# Minibinder design against a MarR family regulator

The target is an EPS-associated transcriptional regulator of the MarR family, from Pseudomonadota.

Target sequence: MTGQEIQLRTLKLLEQNPHLSQRELSAELGVSLGKAHYVLKALVNMGWVKLDNFRRSDHKLGYAYLLTAKGIAEKADITVRFLARKQLEYEALREEIEQLKAEVSGVAGKSGRR

Starting binder: DEEEEKELEEVAKQLYPKILKQLKSQAKAKGVDEDKAADIFKKLWNKWLKGNPAAALTRIDAMIVTFSEALDKIAKLQ

Folding the sequences together gives this model.
Amino acid sequence: MTGQEIQLRTLKLLEQNPHLSQRELSAELGVSLGKAHYVLKALVNMGWVKLDNFRRSDHKLGYAYLLTAKGIAEKADITVRFLARKQLEYEALREEIEQLKAEVSGVAGKSGRR
Amino acid sequence: DEEEEKELEEVAKQLYPKILKQLKSQAKAKGVDEDKAADIFKKLWNKWLKGNPAAALTRIDAMIVTFSEALDKIAKLQ
């Protein structure tokens, strides 16, 4: 999983759950807790995400990871590039499969004529 | 705020040609007229962006998927 893929998945998870803990993020991404912490810290440092602290009704301190306008913009850019790359990979794989099918059909079919 | 909206509108303008290139490639692969596909996408894009650039950019994957599904329907009618 690339660094941009980790960033994209993290931003999507935070959009769905701004209160996501680092432990929950670690589990969702399938990465170590230290890696999840590093990713979140990097997103905050880059200004893509802001950490908002608030007081909960039970008087405990709460937090939320909120995407900034820059984060929304960067997420959109990564999404477009990721989908474009995946489309190219799909087209290349489709062509390779068609070539293999033609080789198998041509060898087997033409060799076994009739 | 208003500055953030203008920034996001500018980002959308920069992304539009990248997305259009991707979708025209999909149209070609599906046997759909690329110019017709571009025309349809332009109208959809302007409609979605017009009201709220932040919301449109947040949903950009949904917009791309929706259009790809529309291309499939157009291809079946040919």

All structures and outcomes here are computed rather than measured, and real binding may differ.

## The later turns of helix 1

Trial 1 makes Leu15→Lys + Gln26→Ile in the starting binder, the initial reference. Leu15 rests on target Ala76 and Asp77, and Gln26 on target Gln87. When you put both into the binder, predicted affinity falls. The binder shifts, with Lys15 against target Ala73 and salt-bridged to Glu74, and Ile26 on target Ala84 and Gln87. Binder Thr58 loses a backbone hydrogen bond. The salt bridge may not repay the disturbed packing, though the two changes cannot be separated.

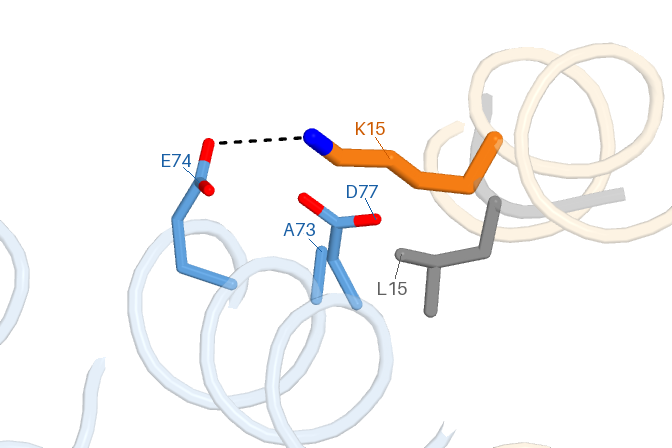
Leu15→Lys near target Ala73, Glu74 and Asp77, with the old binder laid onto the new pose, the old side chain gray, the new one orange and target residues blue. Only one of the repeated predictions is pictured each time, with dashes for its possible hydrogen bonds; only those that persist from model to model count as bonds in the text.

Trial 2 makes Gln22→Glu, where the glutamine lies against target Leu83 and Ala84. Carrying it, the design is predicted to bind more weakly than the reference. Glu22 only grazes target Val80, and binder Glu4 and Gln26 lose contacts too. A charge probably sits poorly on this nonpolar patch.

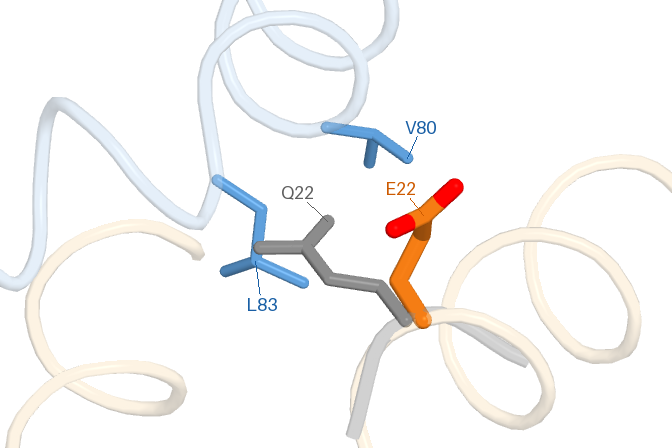
Gln22→Glu near target Val80 and Leu83, with the old binder laid onto the new pose.

Trial 3 makes Ile19→Glu, replacing the side chain that covers target Val80. Engineered into the reference, this change is expected to loosen binding greatly. No reliable complex emerges. Burying a carboxylate against valine would strip away its water and offer no polar partner in return.

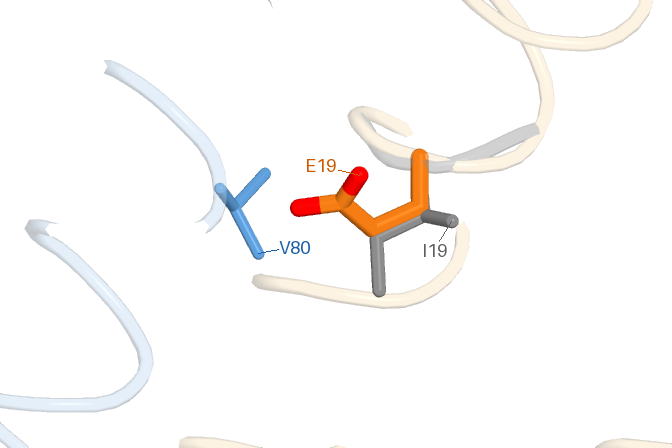
Ile19→Glu near target Val80, with the variant laid onto the earlier pose.

Trial 4 makes Gln22→Lys + Gln26→Ala, altering the contacts with target Leu83, Ala84 and Gln87. With these installed, the design is modelled as a far inferior binder, and its placement is uncertain. Lysine may bring another unwelcome charge to position 22, while alanine offers less surface at 26. Either could be responsible.

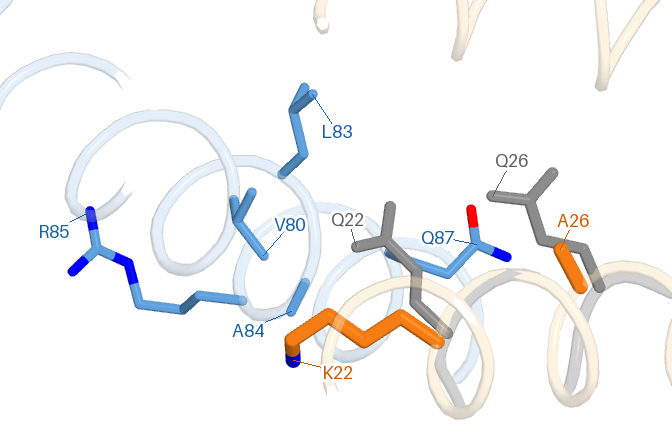
Gln22→Lys + Gln26→Ala near target Val80, Leu83, Ala84, Arg85 and Gln87, with the variant laid onto the earlier pose.

## Helix 2

Trial 5 makes Asn46→Asp at a binder position with no consistent target contact. With the reference as the baseline, it raises predicted affinity, and this design becomes the reference. Asp46 also stays clear of the target, so contacts do not explain the gain. An effect on the binder's own charge or fold is possible.

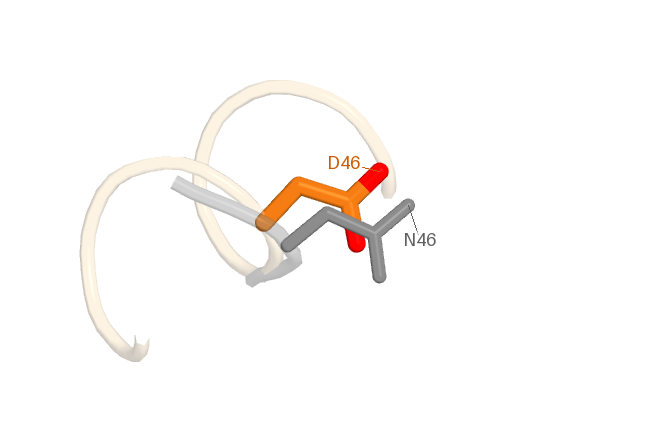
Asn46→Asp, with no target residue near enough to draw.

Trial 6 makes Trp48→Lys, and this tryptophan likewise has no lasting contact with the target. When you put lysine here, predicted affinity falls sharply. Lys48 forms no stable contact either. The aromatic ring may support the binder's core, holding the interface helices in place from behind.

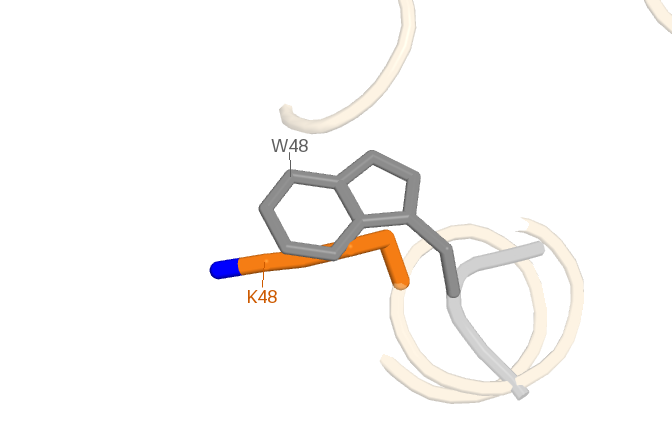
Trp48→Lys, with no target residue near enough to draw.

## Helix 3 and the early turns of helix 1

Trial 7 makes Leu15→Ile + Asp61→Glu. Binder Leu15 meets target Ala76 and Asp77, and binder Asp61 forms a salt bridge with target Lys12. Carrying both changes, the design is predicted to be much weaker than the reference. The new residues keep the same partners, but binder Thr58 loses its backbone hydrogen bond to target Lys75, and binder Ile60 leaves target Thr79. Even conservative changes may unsettle neighboring contacts.

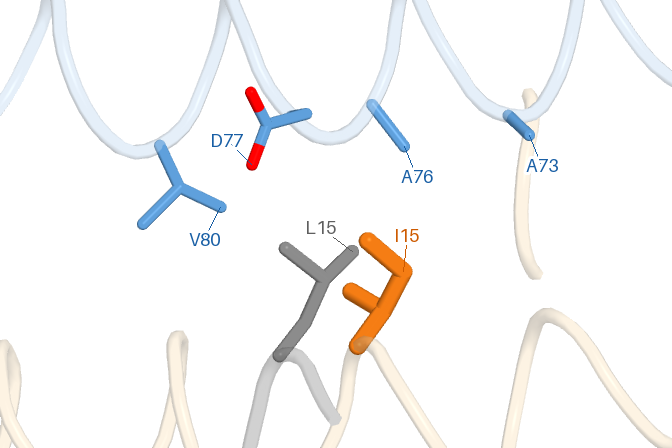
Leu15→Ile near target Ala73, Ala76, Asp77 and Val80.

Trial 8 makes Leu8→Phe + Ala54→Phe. Leu8 sits on target Ala69 and Ile72, while Ala54 just brushes Ile72. Engineered into the reference, the pair loosens predicted binding severely, leaving no dependable pose. Two rings around the same isoleucine may overcrowd it, although neither is tested alone.

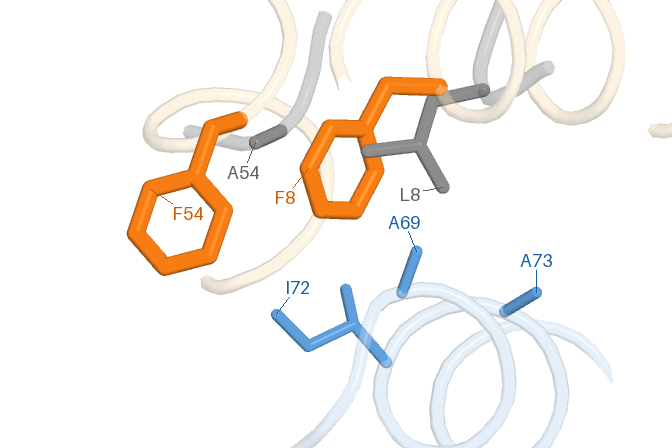
Leu8→Phe + Ala54→Phe near target Ala69, Ile72 and Ala73.

Trial 9 makes Ala54→Leu alone, enlarging that light contact with target Ile72. With it installed, the binder is expected to prove far inferior. Leu54 does pack against Ile72, but binder Leu8 no longer does, and binder Leu15 picks up target Val80. The added bulk seems to displace a useful contact.

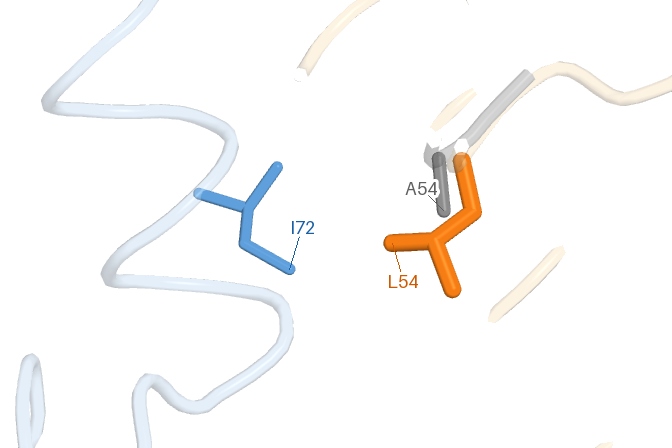
Ala54→Leu near target Ile72.

Trial 10 makes Leu8→Ala, trimming the side chain on target Ala69 and Ile72. Against the reference, this lowers predicted affinity steeply, and the binder finds no convincing position. Alanine probably cannot fill the space. Together with the phenylalanine trial, this suggests a close fit for leucine.

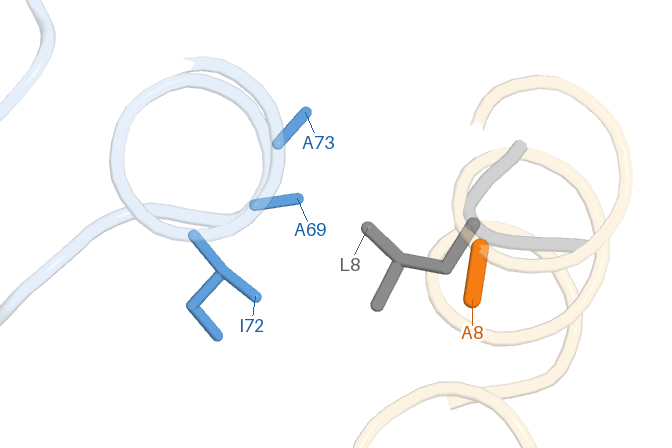
Leu8→Ala near target Ala69, Ile72 and Ala73, with the variant laid onto the earlier pose.

Trial 11 makes Leu15→Lys + Gln26→Lys, replacing the residues on target Ala76, Asp77 and Gln87. When you put these lysines into the binder, computed affinity drops a long way. The complex has no trustworthy arrangement. Both designs containing Lys15 fare poorly, which suggests that the nearby aspartate does not justify a positive charge, but each also alters position 26.

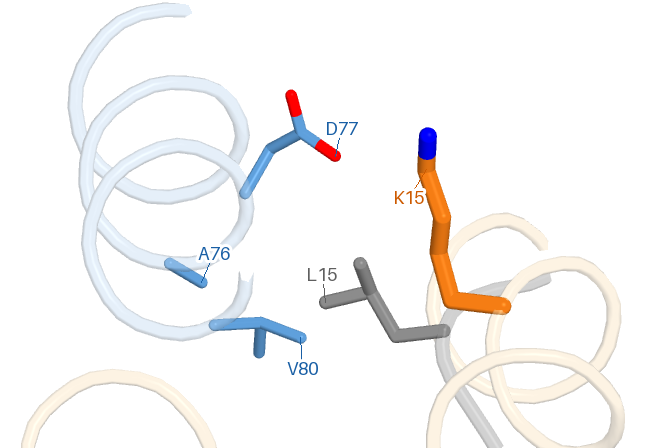
Leu15→Lys near target Ala76, Asp77 and Val80, with the variant laid onto the earlier pose.

Trial 12 makes Leu57→Tyr, where the leucine contacts target Ala76. Carrying tyrosine, the binder is probably much weaker than the reference, as the prediction settles on no clear pose. A rigid ring with a hydroxyl may be too large and polar for this spot.

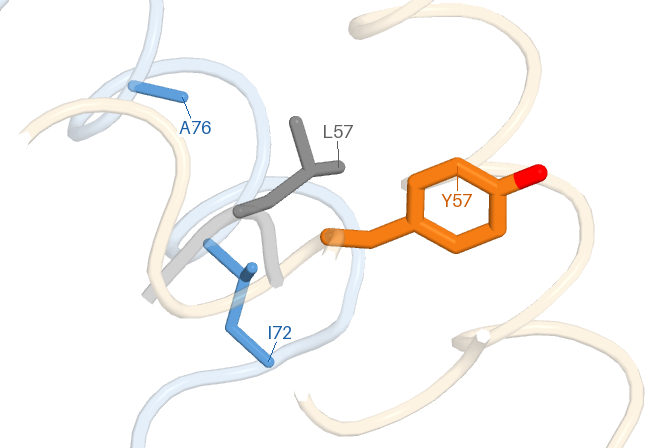
Leu57→Tyr near target Ile72 and Ala76, with the variant laid onto the earlier pose.

Trial 13 makes Leu15→Ile by itself, again over target Ala76 and Asp77. Engineered into the reference, it greatly loosens modelled binding, with no well-defined complex. This change could therefore account for the loss in trial 7 without Glu61. Isoleucine matches leucine in size but branches nearer the backbone, so shape appears to matter as well as hydrophobicity.

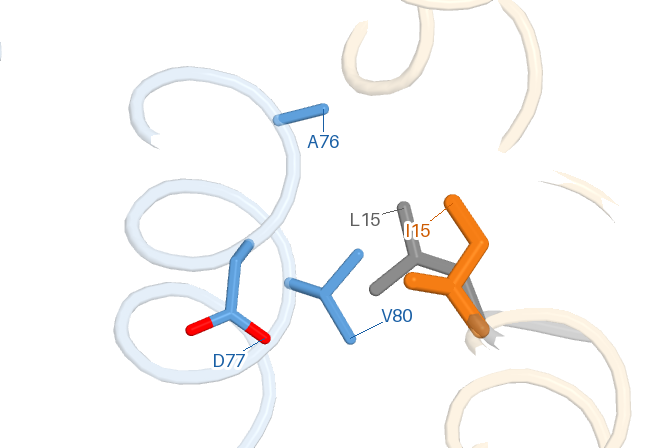
Leu15→Ile near target Ala76, Asp77 and Val80, with the variant laid onto the earlier pose.

Trial 14 makes Thr58→Arg at the residue with a backbone hydrogen bond to target Lys75. With arginine installed, the design is a predicted inferior binder. The bond survives, but binder Leu57 leaves target Ala76, and binder Glu7 replaces Glu4 on target Ala69. The larger side chain may nudge the helices out of their fit.

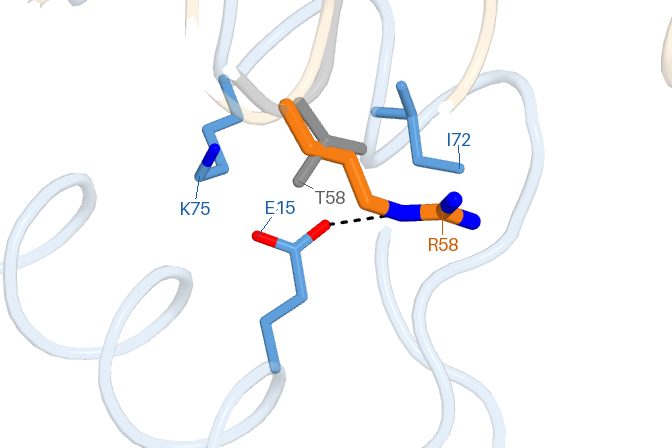
Thr58→Arg near target Glu15, Ile72 and Lys75.

Trial 15 makes Ile64→Pro, where the isoleucine leans on target Leu83. Relative to the reference, it lowers expected affinity substantially. Pro64 still touches Leu83 and binder Thr58 reaches target Glu15, but binder Leu15 loses target Asp77. Proline cannot donate a backbone hydrogen bond and probably distorts helix 3.

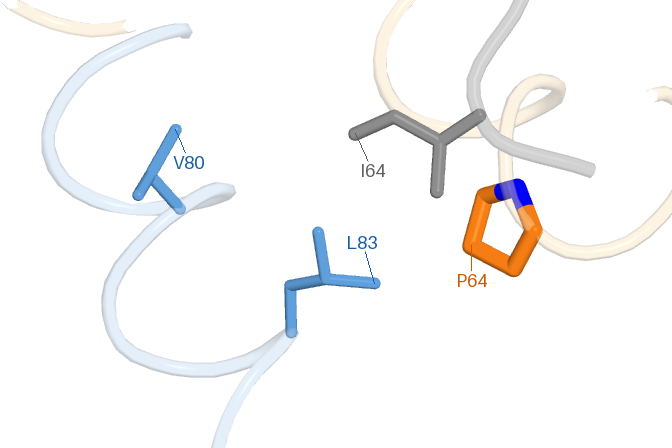
Ile64→Pro near target Val80 and Leu83.

## The edges of the interface

Trial 16 makes Val11→Leu + Gln26→Leu. Binder Val11 touches target Ala73, and Gln26 touches target Gln87. When you put both leucines in, predicted affinity rises, and this design becomes the reference. Leu11 spans target Ala69, Lys70 and Ala73, while Leu26 adds target Leu88. Binder Leu15 moves from target Ala76 to Ala73, binder Gln22 moves from target Ala84 to Arg81, and the Thr58 hydrogen bond disappears. Broader nonpolar coverage plausibly outweighs the losses, but neither leucine can be credited alone.

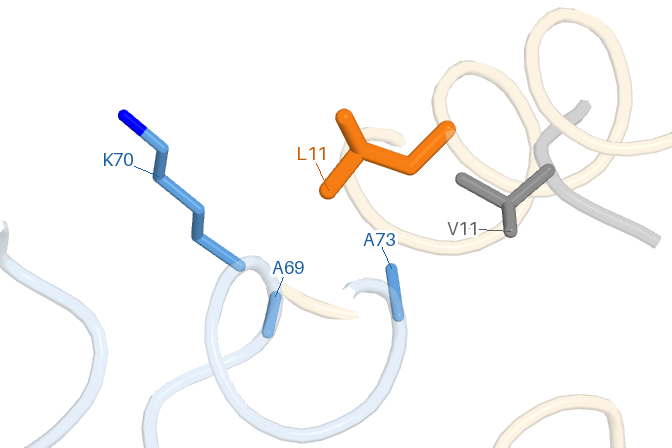
Val11→Leu near target Ala69, Lys70 and Ala73.

Trial 17 makes Leu26→Val, shortening the side chain on target Gln87 and Leu88. Carrying it, the design is predicted to bind more strongly and takes over as the reference. Val26 trades Leu88 for target Ala84, and binder Ala29 reaches target Glu91. A compact nonpolar residue may let this end of the helix settle closer.

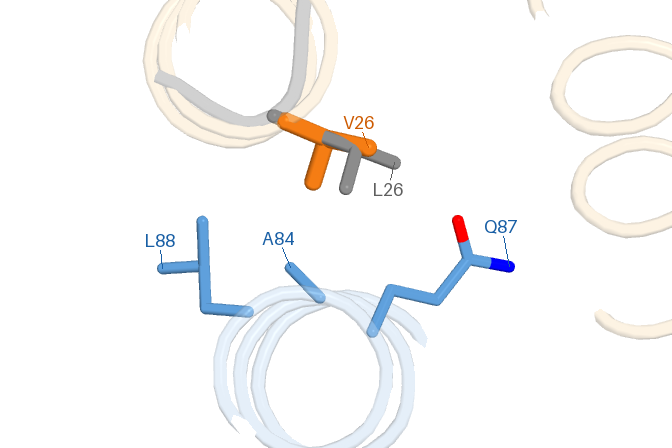
Leu26→Val near target Ala84, Gln87 and Leu88.

Trial 18 makes Asp61→Pro, where the aspartate now only skims target Thr79 and Leu83. Engineered into the reference, proline loosens predicted binding drastically. Pro61 packs on Thr79, but binder Ile60 loses that contact and binder Leu57 loses target Ala76. Binder Glu4 also gives up its hydrogen bond to the backbone of target Ala69. A distorted helix 3 is again the likely cause.

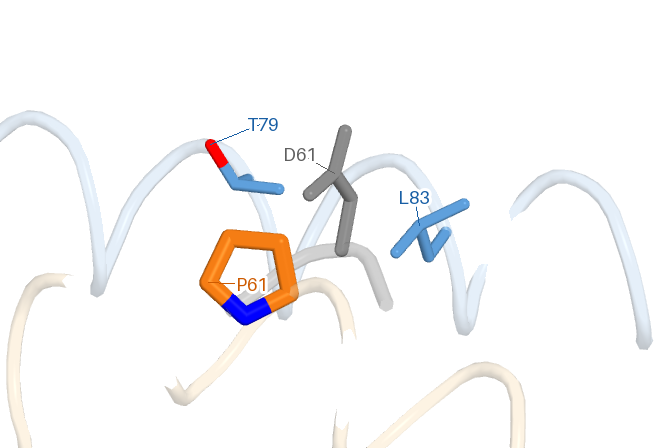
Asp61→Pro near target Thr79 and Leu83.

Trial 19 makes Lys30→Gln + Thr58→Ile. Binder Lys30 lies against target Glu91 in a salt bridge, and Thr58 lightly touches target Glu15, Ile72 and Lys75. With both installed, the binder is predicted to be far inferior. Gln30 hardly reaches Glu91, Ile58 packs on Ile72, and binder Ser68 loses its hydrogen bond to target Gln87. The missing salt bridge and crowding around Ile72 are both plausible causes.

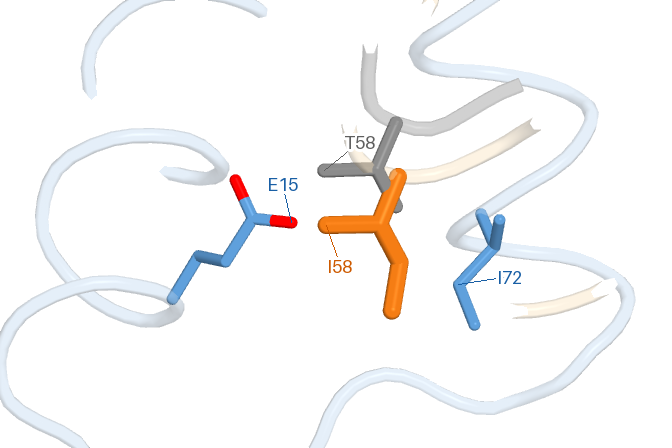
Thr58→Ile near target Glu15 and Ile72.

## The complex as a whole

The best design comes from trial 17 and carries Val11→Leu + Gln26→Val + Asn46→Asp. It is predicted to bind far better than the starting binder, with a confidently modelled interface.

Final binder: DEEEEKELEELAKQLYPKILKQLKSVAKAKGVDEDKAADIFKKLWDKWLKGNPAAALTRIDAMIVTFSEALDKIAKLQ

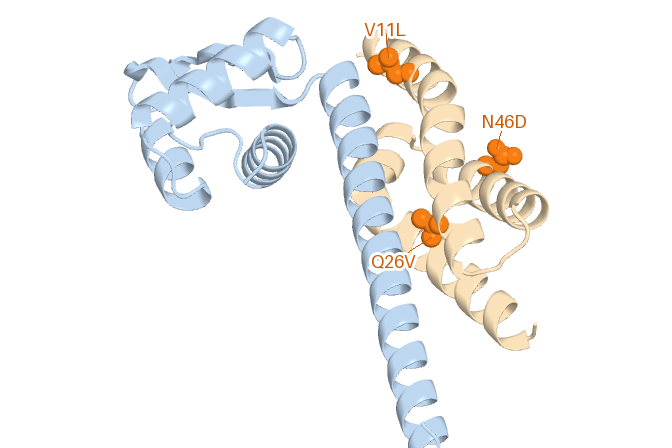
The final complex, with the target pale blue, the binder pale orange and side chains that differ from the start as orange spheres.

## What the target wants

The predictions favor closely fitted aliphatic side chains along the target helix from Ala69 to Glu91. On binder helix 1, that means Leu8 on target Ala69 and Ile72, Leu15 on Ala73 and Asp77, and Ile19 on Val80. Leu11 extends this coverage, though it is tested only in a pair. At binder position 26, compact valine is preferred to leucine, and at 22, neutral glutamine to a charged residue. On helix 3, binder Leu57, Ile60 and Ile64 cover target Ile72, Ala76, Thr79, Val80 and Leu83.

Polar contacts flank this strip. Binder Lys18 pairs with target Asp77, and binder Lys30 with target Glu91. Binder Glu4 hydrogen-bonds to the backbone of target Ala69, and binder Ser68 to target Gln87. None is tested in isolation, nor is the possible repulsion between binder Asp72 and target Glu91. Away from the interface, the predictions favor keeping binder Asp46 and Trp48.

They argue against charge at binder positions 19 and 22, and probably 15, and against isoleucine at 15 or alanine at 8. They also disfavor extra bulk at 54, 57 and 58, and proline within helix 3. A new contact appears to help only when the central packing can accommodate it.